# Tuning a minibinder against a HigB family toxin

The target is a bacterial HigB family toxin from a type II toxin-antitoxin system.

Target sequence: MHVITRKRLNDFAEKHPDAKSSLARWYAIIPKQQFLNFARLRGVFPHADQVGKFTVFNIGGNKVRLIAAIHYNRNKIYIRHVLTHQEYEAGKWKK

Starting binder sequence: DDDEYDYALDILDVVIDVIEDNGASSDDVKDVKNKVSNTKRKLRRVKKAGKKNMAEEIKSILEDLKEDFKDKYPELYEILDKSLQ

Predicted starting complex, target first:
């Protein structure tokens, strides 16, 4: 699945070095996968949730919430937001 | 096709997310938002027209926006380039 773009992960990891290895692990998995739908994605990421049109990944326990828009029929995943747990709970990403 | 229109809107939402998150100047954020707003208007016209070549017209509209970003906004150019492959 094509990730658009990895730069957003790298920018977050620069600000939050303790998340770097966990984000790298996530990015090692996603490009190797072709998910048909959310059910197949949950087979690999059992803690992933759907929130409206978005998919929310828990990365590194509670270190990172990655908000993505996934187009399964186009094999593309758009990184909308990369957030700390506190930023995610604040809910500003919904606006 | 409505799928192509909805996909184009999602691409434009990512463009806005990125320019807002990159620490760009307020002038650059405004410039990109204006270009996105104009592009959305063109996309709405193409959808309302309902022509058989809507997917080609949507792609052409997004290609034009991509080229507008080429020199000043290389990350936004890359997002559109990868999206249109």
């Amino acid at each position: 699945m094509h990730v658009i773009t990895r730069k957003r992960l790298n920018d977050f990891a620069e600000k939050h070095p303790d998340a770097k290895s966990s984000l790298a692990r996530w990015y090692a998995i996603i490009p190797k996968q072709q998910f048909l739908n959310f059910a197949r994605l949950r087979g690999v990421f059992p803690h992933a949730d759907q929130v409206g049109k978005f998919t929310v990944f828990n990365i590194g326990g509670n270190k990172v919430r990655l908000i993505a828009a996934i187009h399964y029929n186009r094999n593309k995943i758009y990184i909308r937001h990369v957030l700390t747990h506190q930023e995610y709970e604040a809910g500003k990403w919904k606006k | 096709d409505d799928d192509e229109y909805d996909y184009a809107l999602d691409i434009l939402d990512v463009v806005i997310d990125v320019i807002e998150d990159n620490g760009a100047s307020s002038d650059d954020v405004k410039d990109v938002k204006n270009k996105v707003s104009n592009t959305k208007r063109k996309l709405r016209r193409v959808k309302k027209a309902g022509k058989k070549n809507m997917a080609e017209e949507i792609k052409s509209i997004l290609e034009d926006l991509k080229e507008d970003f080429k020199d000043k906004y290389p990350e936004l150019y890359e997002i559109l380039d990868k999206s249109l492959q």

All structures and outcomes described here are computed predictions rather than measurements, and real binding may differ.

## Helix 1 against target Tyr78 and His71

The first step, p.Ile11Gln in binder helix 1, is predicted to bind worse. Binder Ile11 rests against the ring of target Tyr78, whereas glutamine only grazes it, and binder Val18 and Ile79 also lose their packing. A polar amide is probably a poor replacement for a hydrocarbon on this aromatic surface. The starting design remains the parent, meaning the best design so far, on which the next mutation is made.

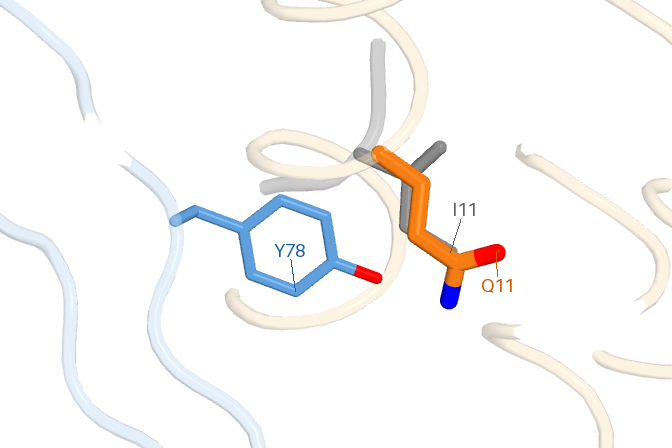
Binder p.Ile11Gln beside target Tyr78, with the old side chain gray, the new one orange and target residues blue, as in all close-ups. The close-ups each come from a single predicted structure, whose polar contacts are dashed; the discussion ignores those that don't recur across predictions.

With p.Tyr7Trp, one turn earlier on the helix, the design is expected to be a much stronger binder, and it becomes the parent. Both rings lie against target His71, Arg74 and Tyr78 and hydrogen-bond to that tyrosine. Tryptophan gives up a hydrogen bond to target Lys76, but its broader ring plausibly covers the patch better. Farther along, binder Asp17 gains a salt bridge to target Arg8.

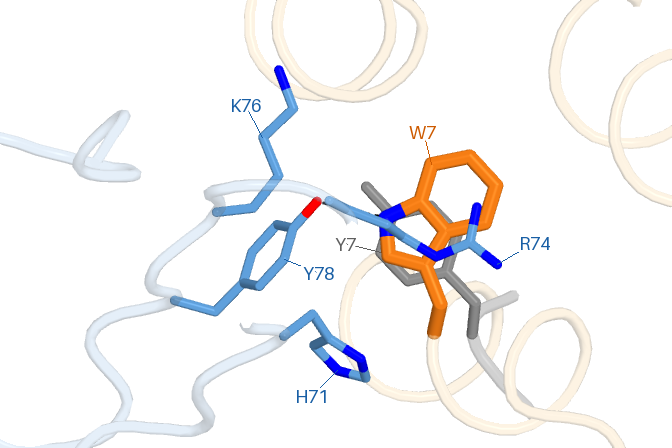
Binder p.Tyr7Trp among target His71, Arg74, Lys76 and Tyr78.

The calculation strongly disfavors p.Ile11Arg, so the parent keeps its isoleucine. The variant cannot be placed reliably on the target, leaving no new contacts to interpret. Taken with the glutamine result, this suggests that the spot beside target Tyr78 suits a nonpolar side chain.

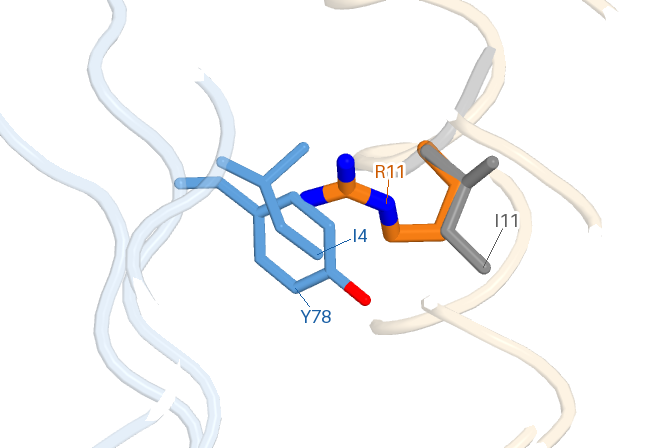
Binder p.Ile11Arg, laid onto the parent's pose, near target Ile4 and Tyr78.

Next comes p.Asp10Trp + p.Gln85Asp, in helix 1 and at the binder's C-terminus, which is predicted to bind worse and is dropped. Binder Asp10 has a salt bridge to target Lys53 and a hydrogen bond to target His71. Tryptophan trades these for packing against target Ala69, Ile70, His71 and Tyr78, and the binder shifts on the target. Binder residue 85 keeps its backbone hydrogen bond to target Lys76. Position 10 looks the likelier cause, but the mutations are not separated.

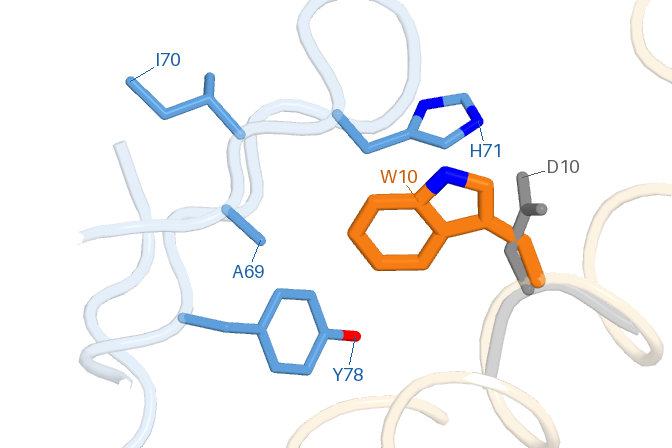
Binder p.Asp10Trp with target Ala69, Ile70, His71 and Tyr78, the old binder laid onto the new pose.

## Helix 4 and the start of helix 1

The pair p.Trp7Tyr + p.Lys82Gln is expected to give a weaker binder, and the parent stands. In helix 4, binder Lys82 makes a backbone hydrogen bond to target Lys76; glutamine instead hydrogen-bonds to target His2 and touches target Ile4. Binder Tyr7 keeps the tryptophan's partners with a smaller ring. Undoing the earlier gain could explain the result, leaving the effect of Gln82 unknown.

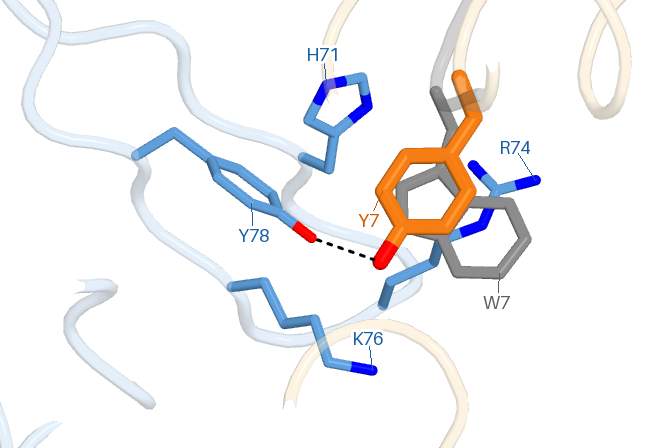
Binder p.Trp7Tyr with target His71, Arg74, Lys76 and Tyr78.

Near the start of helix 1, p.Glu4Asp leaves predicted binding about the same and is not adopted. Either acid forms a salt bridge with target Arg74, whose long, flexible side chain can presumably accommodate a partner shorter by one methylene.

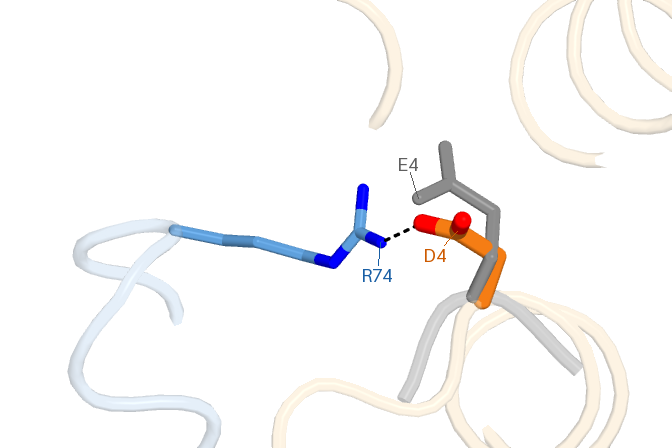
Binder p.Glu4Asp opposite target Arg74.

The calculation is likewise indifferent to p.Glu4Gln, so binder Glu4 stays. The salt bridge to target Arg74 becomes a neutral hydrogen bond. A polar partner seems sufficient here, as is common where water screens a surface ion pair.

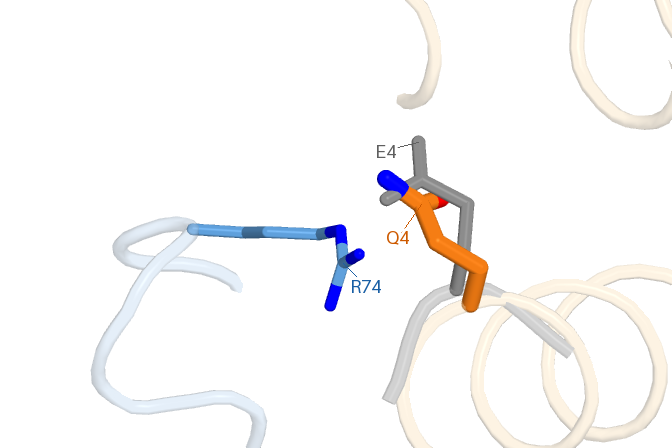
Binder p.Glu4Gln opposite target Arg74.

In helix 4, p.Ser83Asn is disfavored by the calculation and set aside. Asparagine preserves the serine's hydrogen bond to target Tyr78 and adds packing against that residue, but binder Ile79 loses contact with target Ile4. The larger side chain may disturb the seating of helix 4 by more than its extra contact is worth.

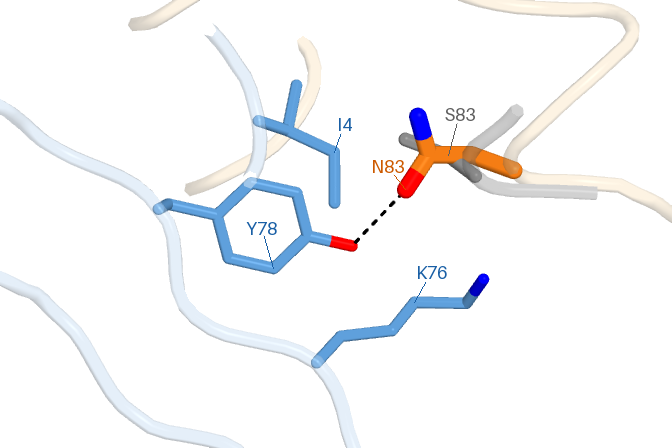
Binder p.Ser83Asn near target Ile4, Lys76 and Tyr78.

The step p.Asp3Gln + p.Asp6Asn, replacing two acids early in helix 1 with amides, is predicted to bind better and gives the new parent. Binder Asp3 only skims target Asn73 and Arg74, whereas Gln3 hydrogen-bonds to that asparagine, as binder Glu4 now does too. Binder residue 6 stays at the fringe of target His71. The new bonds may help, as may less crowding of negative charge along the helix, but neither mutation can be credited alone.

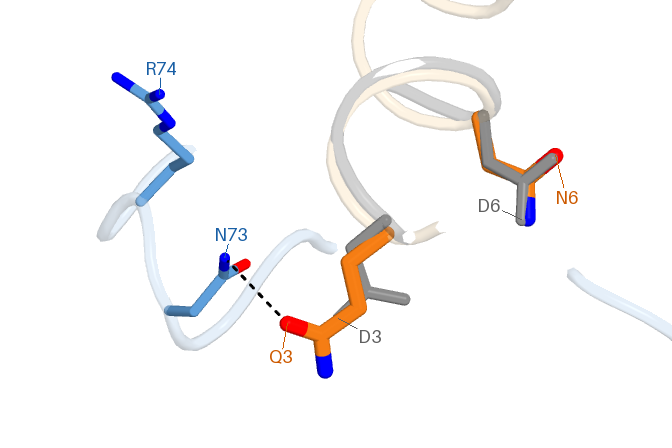
Binder p.Asp3Gln + p.Asp6Asn with target Asn73 and Arg74.

## The face of helix 1, from target Arg74 to Arg8

Made on its own, p.Trp7Tyr is expected to give a far weaker binder, and tryptophan is retained. Tyrosine touches the same target residues, His71, Arg74 and Tyr78, and still hydrogen-bonds to the last. Around it, however, the hydrogen bonds from binder Glu4 to target Asn73 and from binder Lys82 to target Lys76 disappear. The larger ring may help seat its neighbors as well as covering more surface.

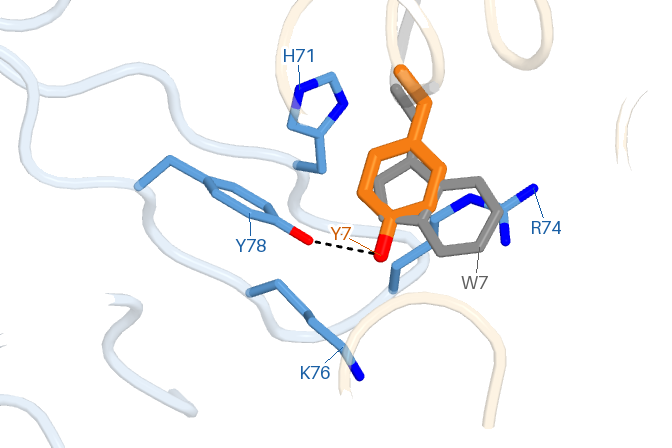
The single binder mutation p.Trp7Tyr among target His71, Arg74, Lys76 and Tyr78.

One turn along, p.Asp10Gln is predicted to bind much worse and is discarded. Glutamine finds a hydrogen bond to target Arg80 but loses the aspartate's salt bridge to target Lys53 and hydrogen bond to target His71. Binder Trp7 also loses its packing against target Tyr78. Unlike position 4, this site appears to need its acid.

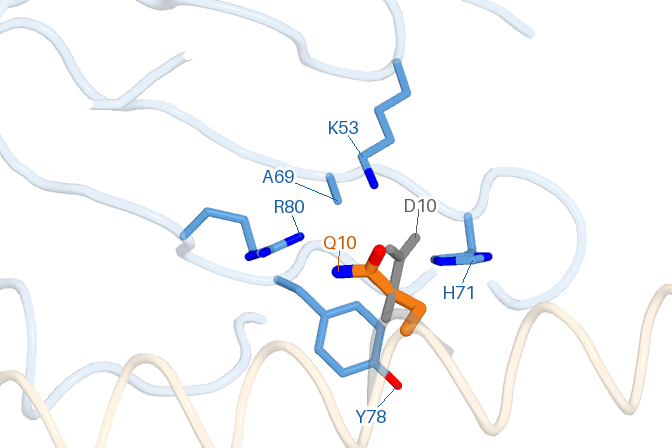
Binder p.Asp10Gln with target Lys53, Ala69, His71, Tyr78 and Arg80.

Later in helix 1, p.Asp17Trp is heavily disfavored by the calculation, leaving the parent unchanged. Binder Asp17 pairs with both Arg8 and Arg80 of the target, while tryptophan merely leans on target Lys7 and Arg8. Nearby, binder Asp13 loses its salt bridge to target Lys53, and binder Asp21 switches from target Arg8 to Lys7. Aromatic bulk seems a poor substitute for charge on so basic a surface.

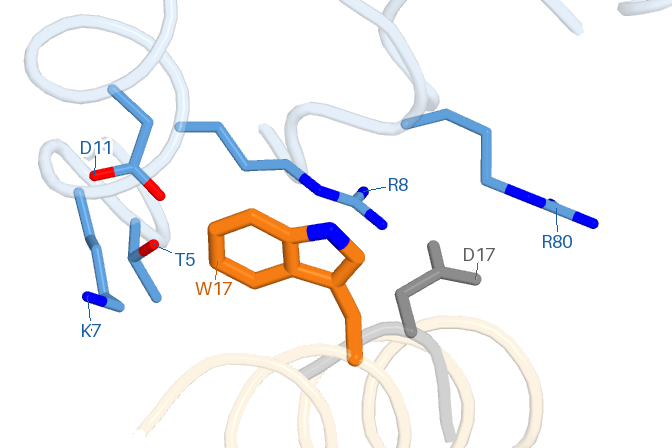
Binder p.Asp17Trp near target Thr5, Lys7, Arg8, Asp11 and Arg80.

A much weaker binder is also expected from p.Asp10His, which is not kept. Histidine retains the hydrogen bond to target His71, adds one to target Arg80 and reaches target Tyr78, yet target Lys53 loses its salt bridges to both residues 10 and 13 of the binder. Every replacement tried at position 10 is larger than aspartate and lacks its negative charge, so size, charge or both may matter.

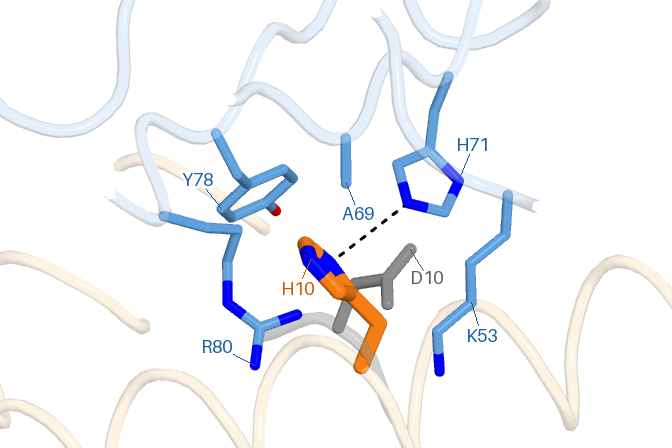
Binder p.Asp10His with target Lys53, Ala69, His71, Tyr78 and Arg80.

The combination p.Val14His + p.Arg41Glu, in helices 1 and 2, is predicted to bind far worse and is dropped. Binder Val14 sits against target Tyr78; histidine extends to target Ile4, Ile79 and Arg80 as well, hydrogen-bonding to the backbone of target Ile79. Meanwhile binder Trp7 and Asp10 lose some packing, which hints at crowding. Binder residue 41 has no persistent target contact in either form, but its charge reversal could still contribute.

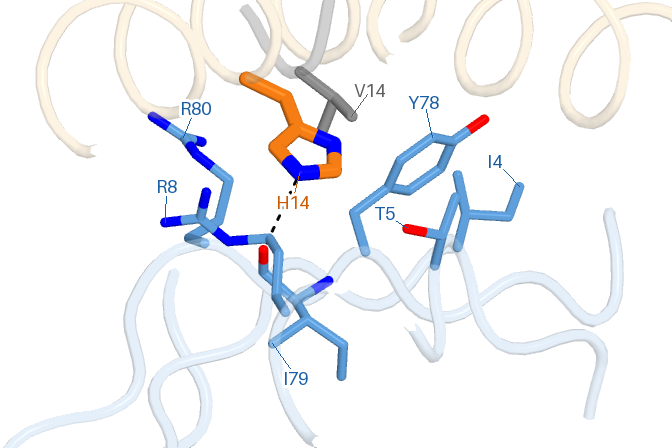
Binder p.Val14His among target Ile4, Thr5, Arg8, Tyr78, Ile79 and Arg80.

The calculation sharply disfavors p.Trp7Glu, and the parent stays. On paper glutamate looks attractive, since it keeps the tryptophan's partners and adds salt bridges to target Arg74 and Lys76. It offers much less surface, though, and binder Glu4, Asp10 and Ile79 each lose a contact. Together with tyrosine, it suggests that a broad ring matters more here than extra polar bonds.

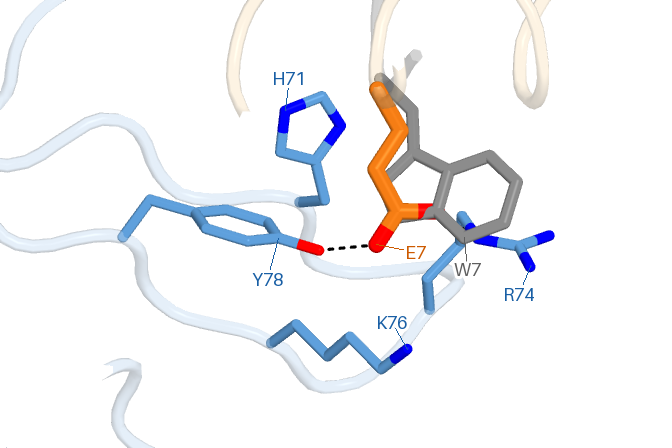
Binder p.Trp7Glu with target His71, Arg74, Lys76 and Tyr78.

## Helix 3, outside the contact surface

With p.Met54Glu in helix 3, the design is predicted to bind better and takes over as parent. Neither side chain makes lasting contact with the target, so the contacts do not explain the gain. A longer-range attraction to the basic target, or an effect on the binder's own fold, is possible.

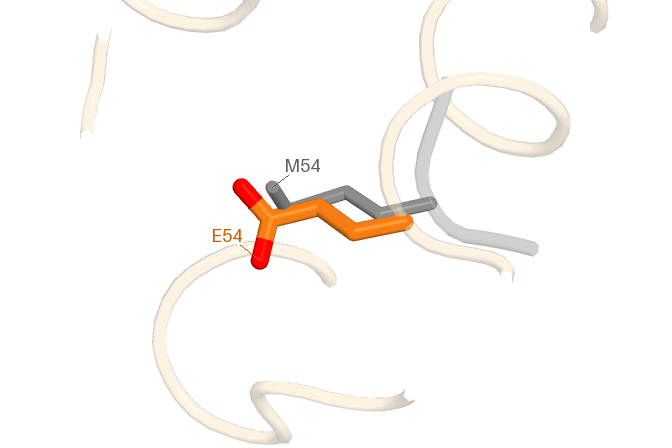
Binder p.Met54Glu, with no target residue close enough to draw.

## Polar positions along helix 1

Reversing a charge with p.Glu4Lys is expected to make a far weaker binder, so glutamate remains. Its salt bridge to target Arg74 and hydrogen bond to target Asn73 vanish, and lysine puts a positive charge beside the arginine. Since aspartate and glutamine were both tolerated in an earlier parent, repulsion is a likelier explanation than the missing salt bridge alone.

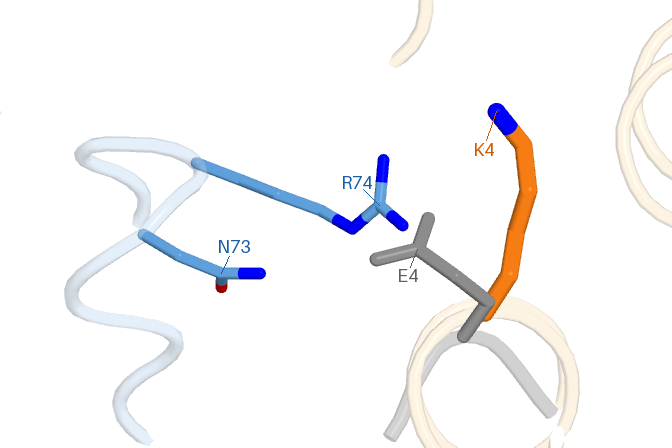
Binder p.Glu4Lys beside target Asn73 and Arg74.

The mutation p.Asn6His is disfavored by the calculation and is not carried forward. Both side chains make only glancing contact with target His71. Binder Gln3 loses its packing against target Asn73, but otherwise the contacts say little about why.

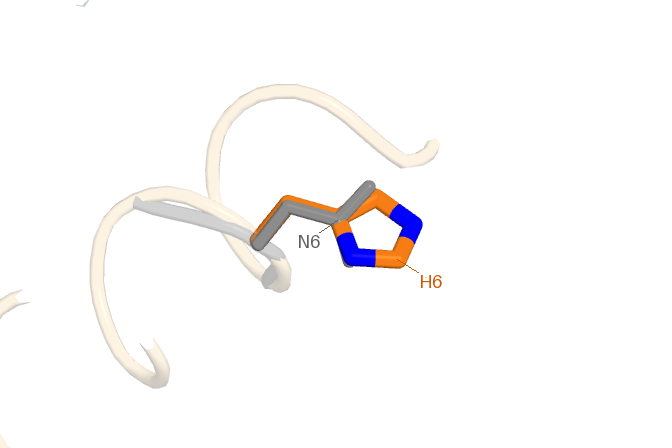
Binder p.Asn6His, with no target residue near enough to show.

In the middle of helix 1, p.Asp13Pro is predicted to bind much worse and is rejected. Binder Asp13 forms salt bridges with target Lys53 and Arg80, whereas proline keeps only packing against the arginine. Proline also lacks the backbone NH that a helix uses for hydrogen bonding. Binder Gln3 and Glu4 lose their contacts with target Asn73, so helix distortion may add to the cost of the lost charge.

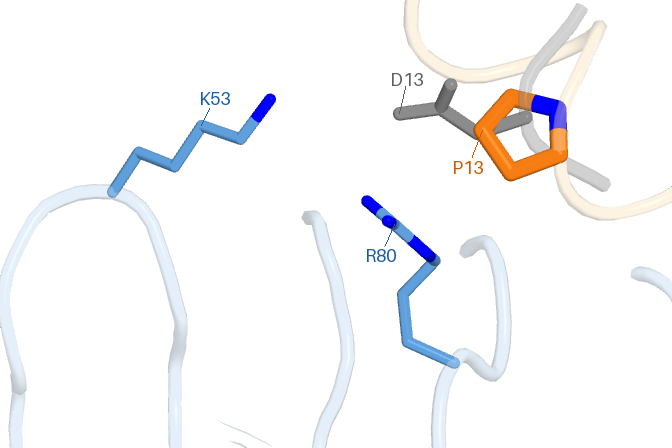
Binder p.Asp13Pro with target Lys53 and Arg80.

## The interface as a whole

The best design carries p.Asp3Gln + p.Asp6Asn + p.Tyr7Trp + p.Met54Glu. It is expected to be a much stronger binder than the starting design, and its interface is modelled with confidence.

Final binder sequence: DDQEYNWALDILDVVIDVIEDNGASSDDVKDVKNKVSNTKRKLRRVKKAGKKNEAEEIKSILEDLKEDFKDKYPELYEILDKSLQ

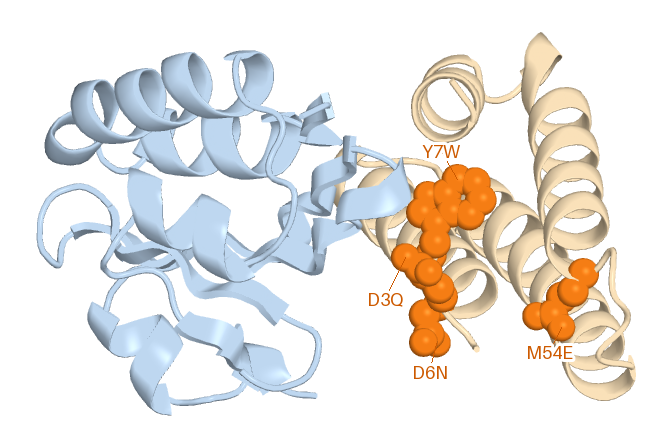
The final complex, with the target pale blue, the binder pale orange and side chains that differ from the start as orange spheres.

The predictions favor a helix that covers the patch around target Tyr78 and presents acids to the basic residues beside it. At binder position 7, against target His71, Arg74 and Tyr78, they prefer tryptophan by a wide margin over tyrosine or glutamate. Nonpolar Ile11 and Val14 of the binder complete the cover, although Val14 was changed only alongside another mutation. Aspartates are favored at binder position 10, facing target Lys53 and His71, at 13, facing target Lys53 and Arg80, and at 17, facing target Arg8 and Arg80. Binder Asp21, never mutated, continues this row to target Arg8.

At the edge, binder position 4 accepts an acid or glutamine, and Gln3 with Asn6 is favored as a pair. Helix 4 and the tail add support: binder Ile79 lies against target Ile4 and Thr5, the small Ser83 hydrogen-bonds to target Tyr78, and binder Lys82 and Gln85 make backbone hydrogen bonds to target Lys76. Binder Glu54 is favored without any evident contact.

The calculations argue against polar or positive residues at binder position 11, a positive charge next to target Arg74, proline within helix 1, and swapping the central aspartates for larger neutral side chains. Several disfavored variants gain contacts at the mutated residue while losing them elsewhere, so a mutation is best judged by its predicted effect on the whole interface.